Our binder covers a patch of β-strands on a DNA ligase D 3'-phosphoesterase domain-containing protein, where hydrophobic side chains lie between lysine-rich loops. It is a 74-residue minibinder that meets this surface with two helices and their adjoining loops.

Here is the target: MPIFVIHEHRAKKLHWDLRLESGGVLKSWAVPKQPPRSKNLKRLAISVEDHPKSYANFQGEIKEGYGKGRVRIWDKGNYSFESKSPKKLVFILQGKILKGKYCLIKADFKDSDDKKKNDQWLFFRIK

And here is the starting binder: DDEQTLEEMEAMARMIQRGVRDGANNPRDFLDFLEALLQAFEEDPDERFPRETERILRLARRAKRRMERIIRNQ

Predicted structure:
Amino acid sequence: MPIFVIHEHRAKKLHWDLRLESGGVLKSWAVPKQPPRSKNLKRLAISVEDHPKSYANFQGEIKEGYGKGRVRIWDKGNYSFESKSPKKLVFILQGKILKGKYCLIKADFKDSDDKKKNDQWLFFRIK
Amino acid sequence: DDEQTLEEMEAMARMIQRGVRDGANNPRDFLDFLEALLQAFEEDPDERFPRETERILRLARRAKRRMERIIRNQ
Repeated sequence: MPIFVIHEHRAKKLHWDLRLESGGVLKSWAVPKQPPRSKNLKRLAISVEDHPKSYANFQGEIKEGYGKGRVRIWDKGNYSFESKSPKKLVFILQGKILKGKYCLIKADFKDSDDKKKNDQWLFFRIK
Repeated sequence: DDEQTLEEMEAMARMIQRGVRDGANNPRDFLDFLEALLQAFEEDPDERFPRETERILRLARRAKRRMERIIRNQ
């Protein structure tokens, strides 16, 4: 069973990192607000670079660089995909905090003038 | 937190408006986004903010109809 972890990262700005084990790596999203425990909360999420699978168990201090700050495991468990496409993921989380069916869907807006990657997604609970 | 929830709802409304105004890279992908957002707000609205919820629903439904029309005419 693949794992997920949500790291709480107290860096310059407090945020949470959702990480889904897939394809030998941790697919990752930064969530600027606490992940949604209830269905009425919808969160913006930003896709970020993949992390090694071994990072799932990391807790501690990052002393240098952009991610400088303290990291702890906020939630962890197994997950499974119900459906998966490049821009939409539906998955079931079996965490200690997050339990149920969740969606990550990419906001695919026009990018004609600004070539900065638009990595914004919507993260929310379905069931 | 009520202030945080309102800020995110406003951001979602702006995302919808930008997608309509500036166009979508792929209308089917934007339609999928709008359908997921509609599902989320219709099934589980935040009853504390009915006016903001209604605004998001109106914007998303209008955008959805526009994307469906574009796709039908391709």

Every structure and effect on binding here comes from computational prediction, not from laboratory measurement. Each variant carries one mutation in the binder and is ranked against the parent sequence, meaning the best design so far.

We begin in helix 2, where F41→M is expected to weaken the complex. The parent's phenylalanine rests against target K42. The methionine variant cannot be placed reliably, so we can only infer that a broad ring suits that lysine's hydrocarbon stem better than a flexible chain does.

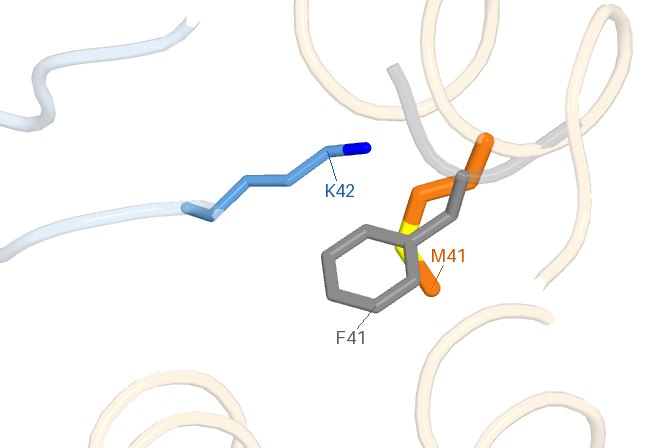
F41→M beside target K42, with the old side chain in gray, the new one in orange and the target in blue. The close-ups each come from a single predicted structure, whose polar contacts are dashed; only those that persist from model to model count as bonds in the text.

For variant D29→E, predicted affinity is lower than the parent's. This helix 2 aspartate forms a salt bridge with target K87, close to the target's negatively charged D108. Glutamate gives no dependable pose, but since it keeps the charge, its extra length may be the problem.

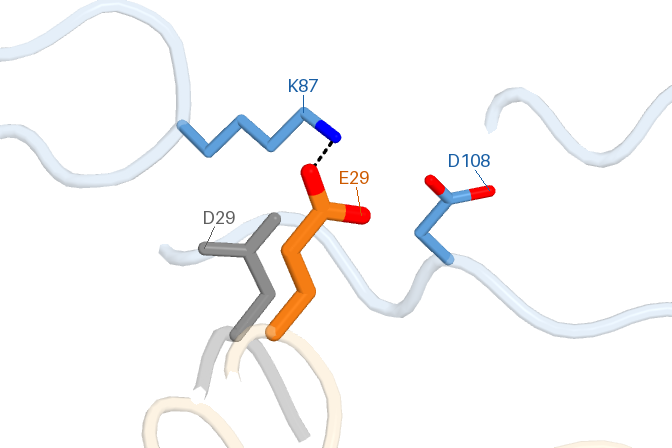
D29→E with target K87 and D108.

Taken alone, the A40→Q variant may well bind less tightly in the model. Alanine, on helix 2, nestles against target K42 and F124, with a backbone hydrogen bond to K42. The variant's placement is uncertain, but there is plausibly too little room for glutamine.

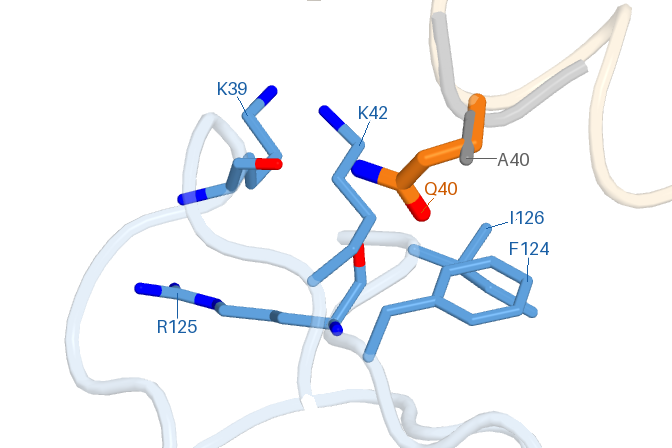
A40→Q laid onto the parent's pose, near target K39, K42 and F124.

Note that D46→T is expected to leave the complex about as stable as before. This loop aspartate touches target N40 and hydrogen-bonds to it. Threonine yields no trustworthy pose to explain the tie, and we keep the parent sequence.

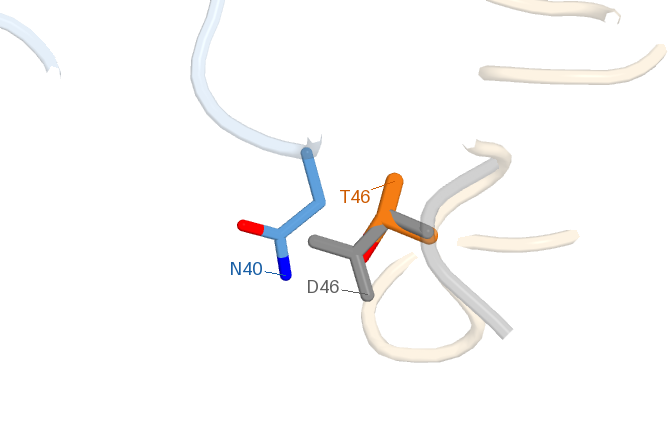
D46→T next to target N40.

With Q4→F, in helix 1, computed affinity goes down. Glutamine lies against target K33, while the variant has no settled position. Perhaps a bulky ring is a poor match for this polar edge.

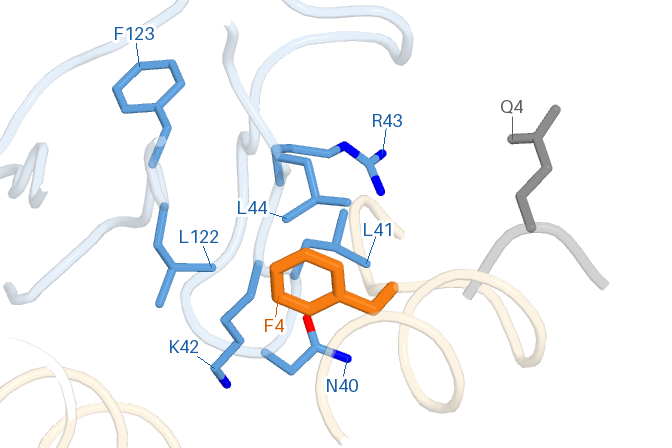
Q4→F overlaid on the parent's pose, with target residues including L41, K42 and R43.

On its own, D29→W may well loosen modelled binding. Tryptophan cannot supply the salt bridge to target K87, and its own contacts are unresolved. Together with the glutamate variant, this suggests that the site favors a short acid.

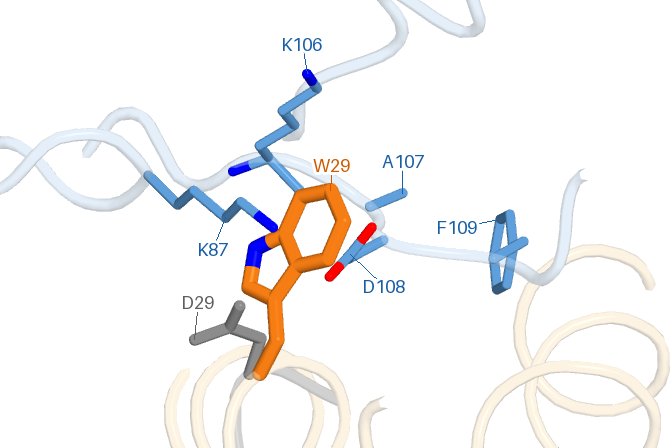
D29→W placed on the parent's pose, near target K87, D108 and F109.

Back in helix 1, T5→V is expected to weaken the complex. Threonine only grazes target L41, and the valine variant has no reliable pose, so the contacts leave this result unexplained.

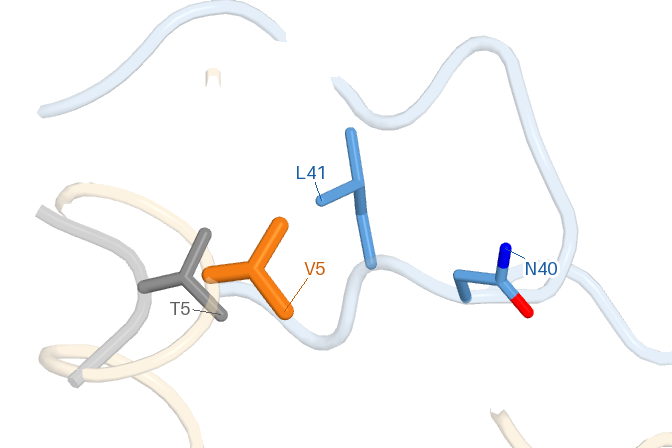
T5→V beside target N40 and L41.

For variant A36→T, predicted affinity is higher. Alanine, on helix 2, touches target I105. Threonine keeps that contact, reaches target F124 and hydrogen-bonds to target K88. Its methyl and hydroxyl groups seem suited to this boundary between hydrophobic and charged surface. The gain comes even though binder G23 loses its backbone hydrogen bond to target K110. T36 joins the parent sequence.

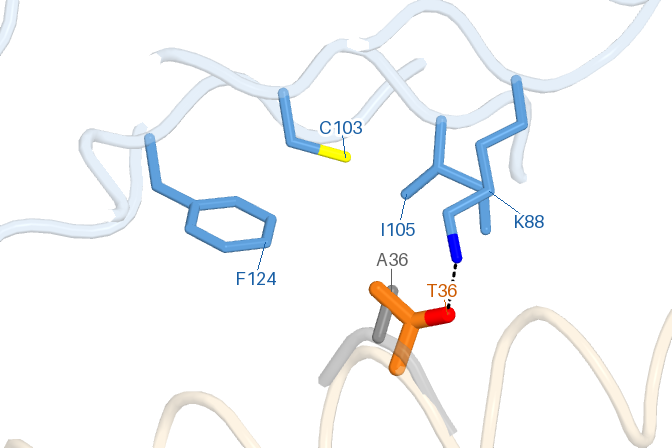
A36→T among target K88, C103, I105 and F124.

Taken alone, the E8→R variant may well bind far less tightly, according to the prediction. From helix 1, glutamate forms a salt bridge with target R43 and a hydrogen bond to the backbone of target L44. No convincing pose emerges for arginine, which would presumably set one positive charge against another.

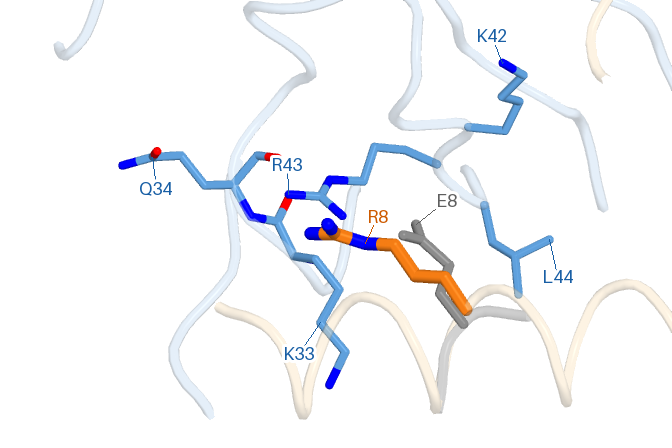
E8→R superimposed on the parent's pose, near target K33, R43 and L44.

In the loop between the helices, A24→V is expected to strengthen the complex greatly. Alanine has no steady contact, and valine merely brushes target D108 and K110. Around it, however, binder G23 regains its backbone bond to K110, and binder M15 and R18 settle against target F109 as binder F30 and F33 leave it. The branched valine may act indirectly, by favoring a loop shape that fits the target. We carry V24 forward.

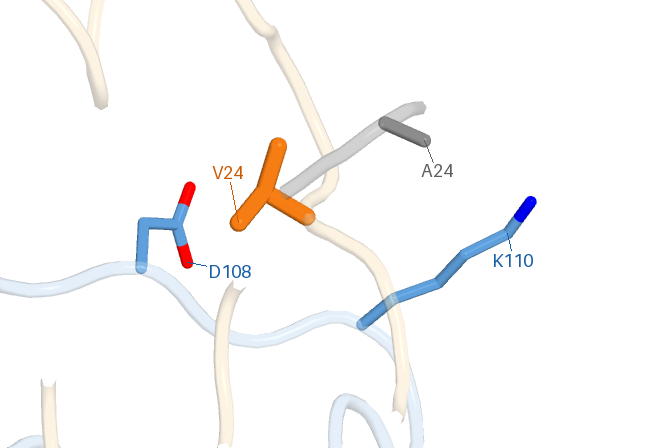
A24→V with target D108 and K110, the old binder laid onto the new pose.

With M12→I, computed affinity rises above the parent's. Methionine stretches from helix 1 to target K42, R43 and L122. Isoleucine keeps only L122, while binder A40 comes to rest against K42. A compact, less flexible side chain may let the helices seat better, even though it touches less itself. I12 enters the parent sequence.

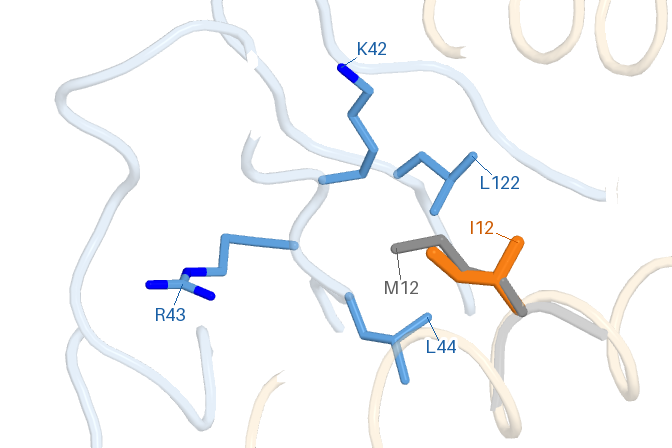
M12→I among target K42, R43, L44 and L122.

By itself, D22→Q may well make modelled binding much weaker. Aspartate, at the end of helix 1, forms a salt bridge with target K116, whereas glutamine only skims target K110. Binder G23 and N25 also lose their backbone pairing with target K110 and D108, so the charge may help hold the two loops together.

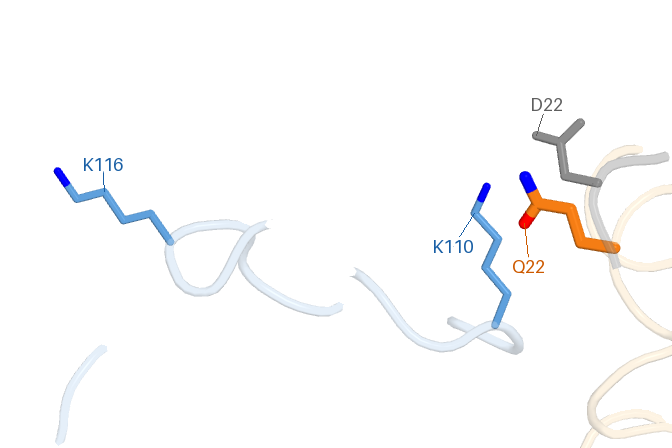
D22→Q with target K110 and K116.

Now note that D32→L, in helix 2, is expected to weaken the complex. Aspartate makes a salt bridge with target K88, and leucine instead leans on K88 and target I105, while contacts along helix 1 rearrange. The added hydrophobic contact apparently fails to repay the lost charge pair.

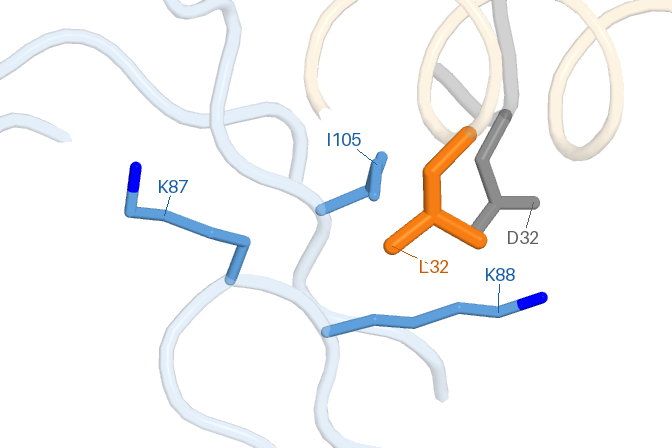
D32→L near target K87, K88 and I105.

For variant E47→P, predicted affinity is similar to the parent's. This loop glutamate has no lasting contact, and proline scarcely reaches target N40. Binder D46 loses its hydrogen bond to N40, and binder A40 its packing against target K42, at little apparent net cost. The parent sequence stays.

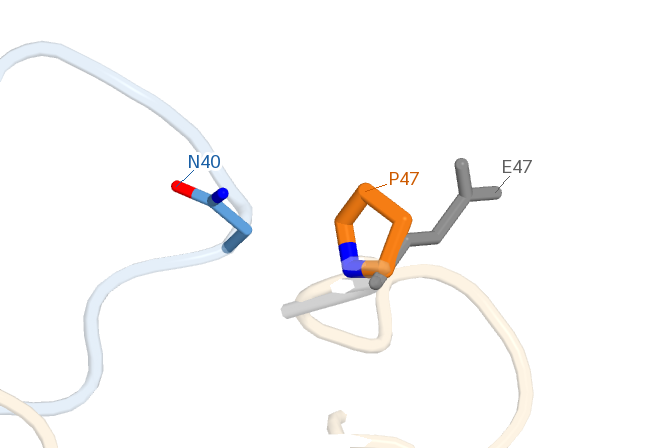
E47→P beside target N40.

Taken alone, the N25→Q variant may well bind far more weakly in the model. This loop asparagine hydrogen-bonds to target D108 and to the backbone of target F109. Glutamine keeps the backbone-to-backbone bond with D108, but its side chain turns to target K110 and D111. One extra methylene seems to carry the amide past its best partners.

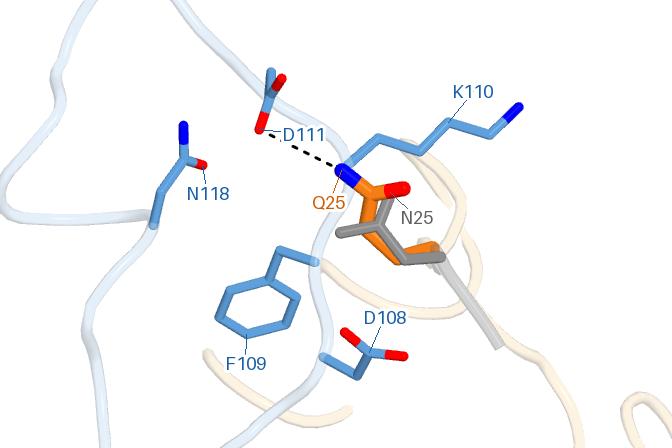
N25→Q with target D108, F109, K110 and D111.

The mutation F41→E is expected to weaken the complex severely. Glutamate still lies along target K42 and even adds a salt bridge. But binder T36 loses target F124, binder L37 loses target L122, and binder A40 loses its backbone bond to K42. As with methionine, removing the ring may unsettle helix 2.

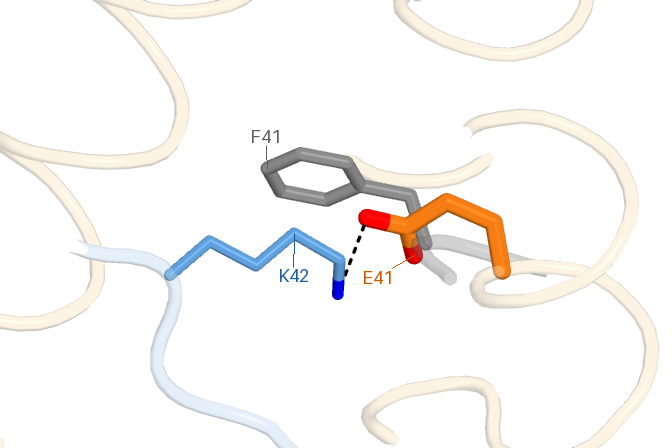
F41→E against target K42.

With D22→I, computed affinity is far lower. Isoleucine trades the salt bridge to target K116 for contact with target F109 and K110, and binder M15 and R18 come away from F109. Both a polar and a hydrophobic replacement fare badly here, which points to the negative charge as the useful feature.

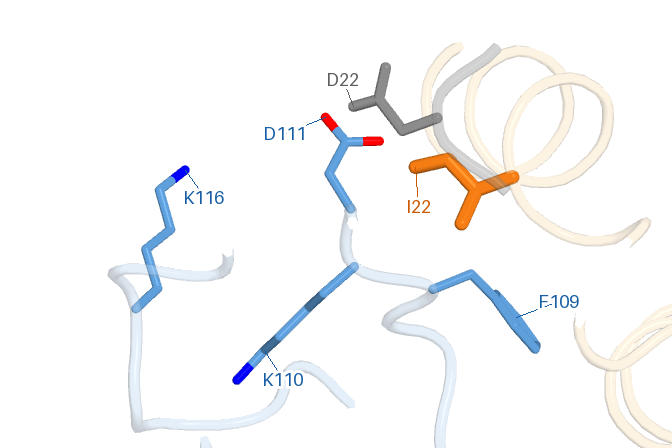
D22→I among target F109, K110, D111 and K116.

On its own, D46→S may well loosen predicted binding a great deal. Serine gives up the hydrogen bond to target N40 and finds no steady partner. Binder E8 also loses its bond to the backbone of target L44, and binder A40 its packing on target K42. Yet threonine is tolerated here in an earlier parent, and E47→P sheds the N40 bond harmlessly, so that bond alone cannot explain so large a drop.

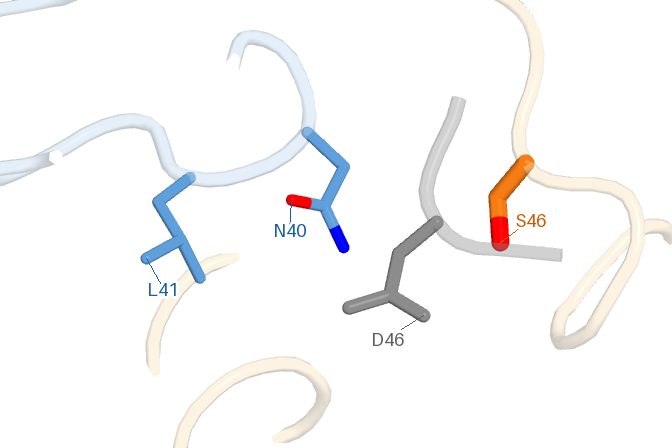
D46→S near target N40 and L41.

The best design of the series therefore combines A36→T, A24→V and M12→I. It ranks far above the start in predicted binding, and its interface is modelled with confidence.

Here is its sequence: DDEQTLEEMEAIARMIQRGVRDGVNNPRDFLDFLETLLQAFEEDPDERFPRETERILRLARRAKRRMERIIRNQ

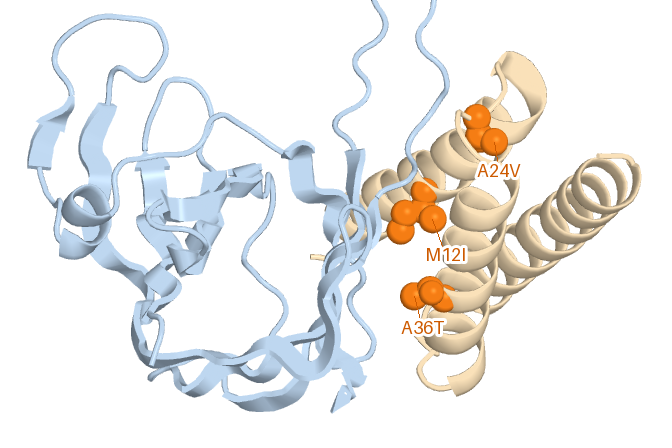
The whole final complex, with the target in pale blue, the binder in pale orange and the side chains that differ from the start as orange spheres.

So what does this target want from a binder? At the center, the predictions favor hydrophobic side chains, with binder I12, M15, F33 and L37 gathered around target L122. Position 12 does better with compact isoleucine than with methionine. Along helix 2, they favor threonine at 36, between target K88, I105 and F124, a small alanine at 40, and an aromatic ring at 41 against target K42.

Around that center, they favor acids facing the target's basic residues: binder E8 with R43, D22 with K116, D29 with K87 and D32 with K88. In the binder's loops, they prefer valine at 24 and asparagine at 25, alongside target D108 to K110, and aspartate remains a safe choice at 46.

The changes they disfavor are removing or reversing those four paired charges, lengthening the side chains at 25, 29 or 40, and making the polar positions 4 and 5 hydrophobic. In these models, even a new salt bridge or hydrophobic contact can be a poor trade when the contacts around it come undone.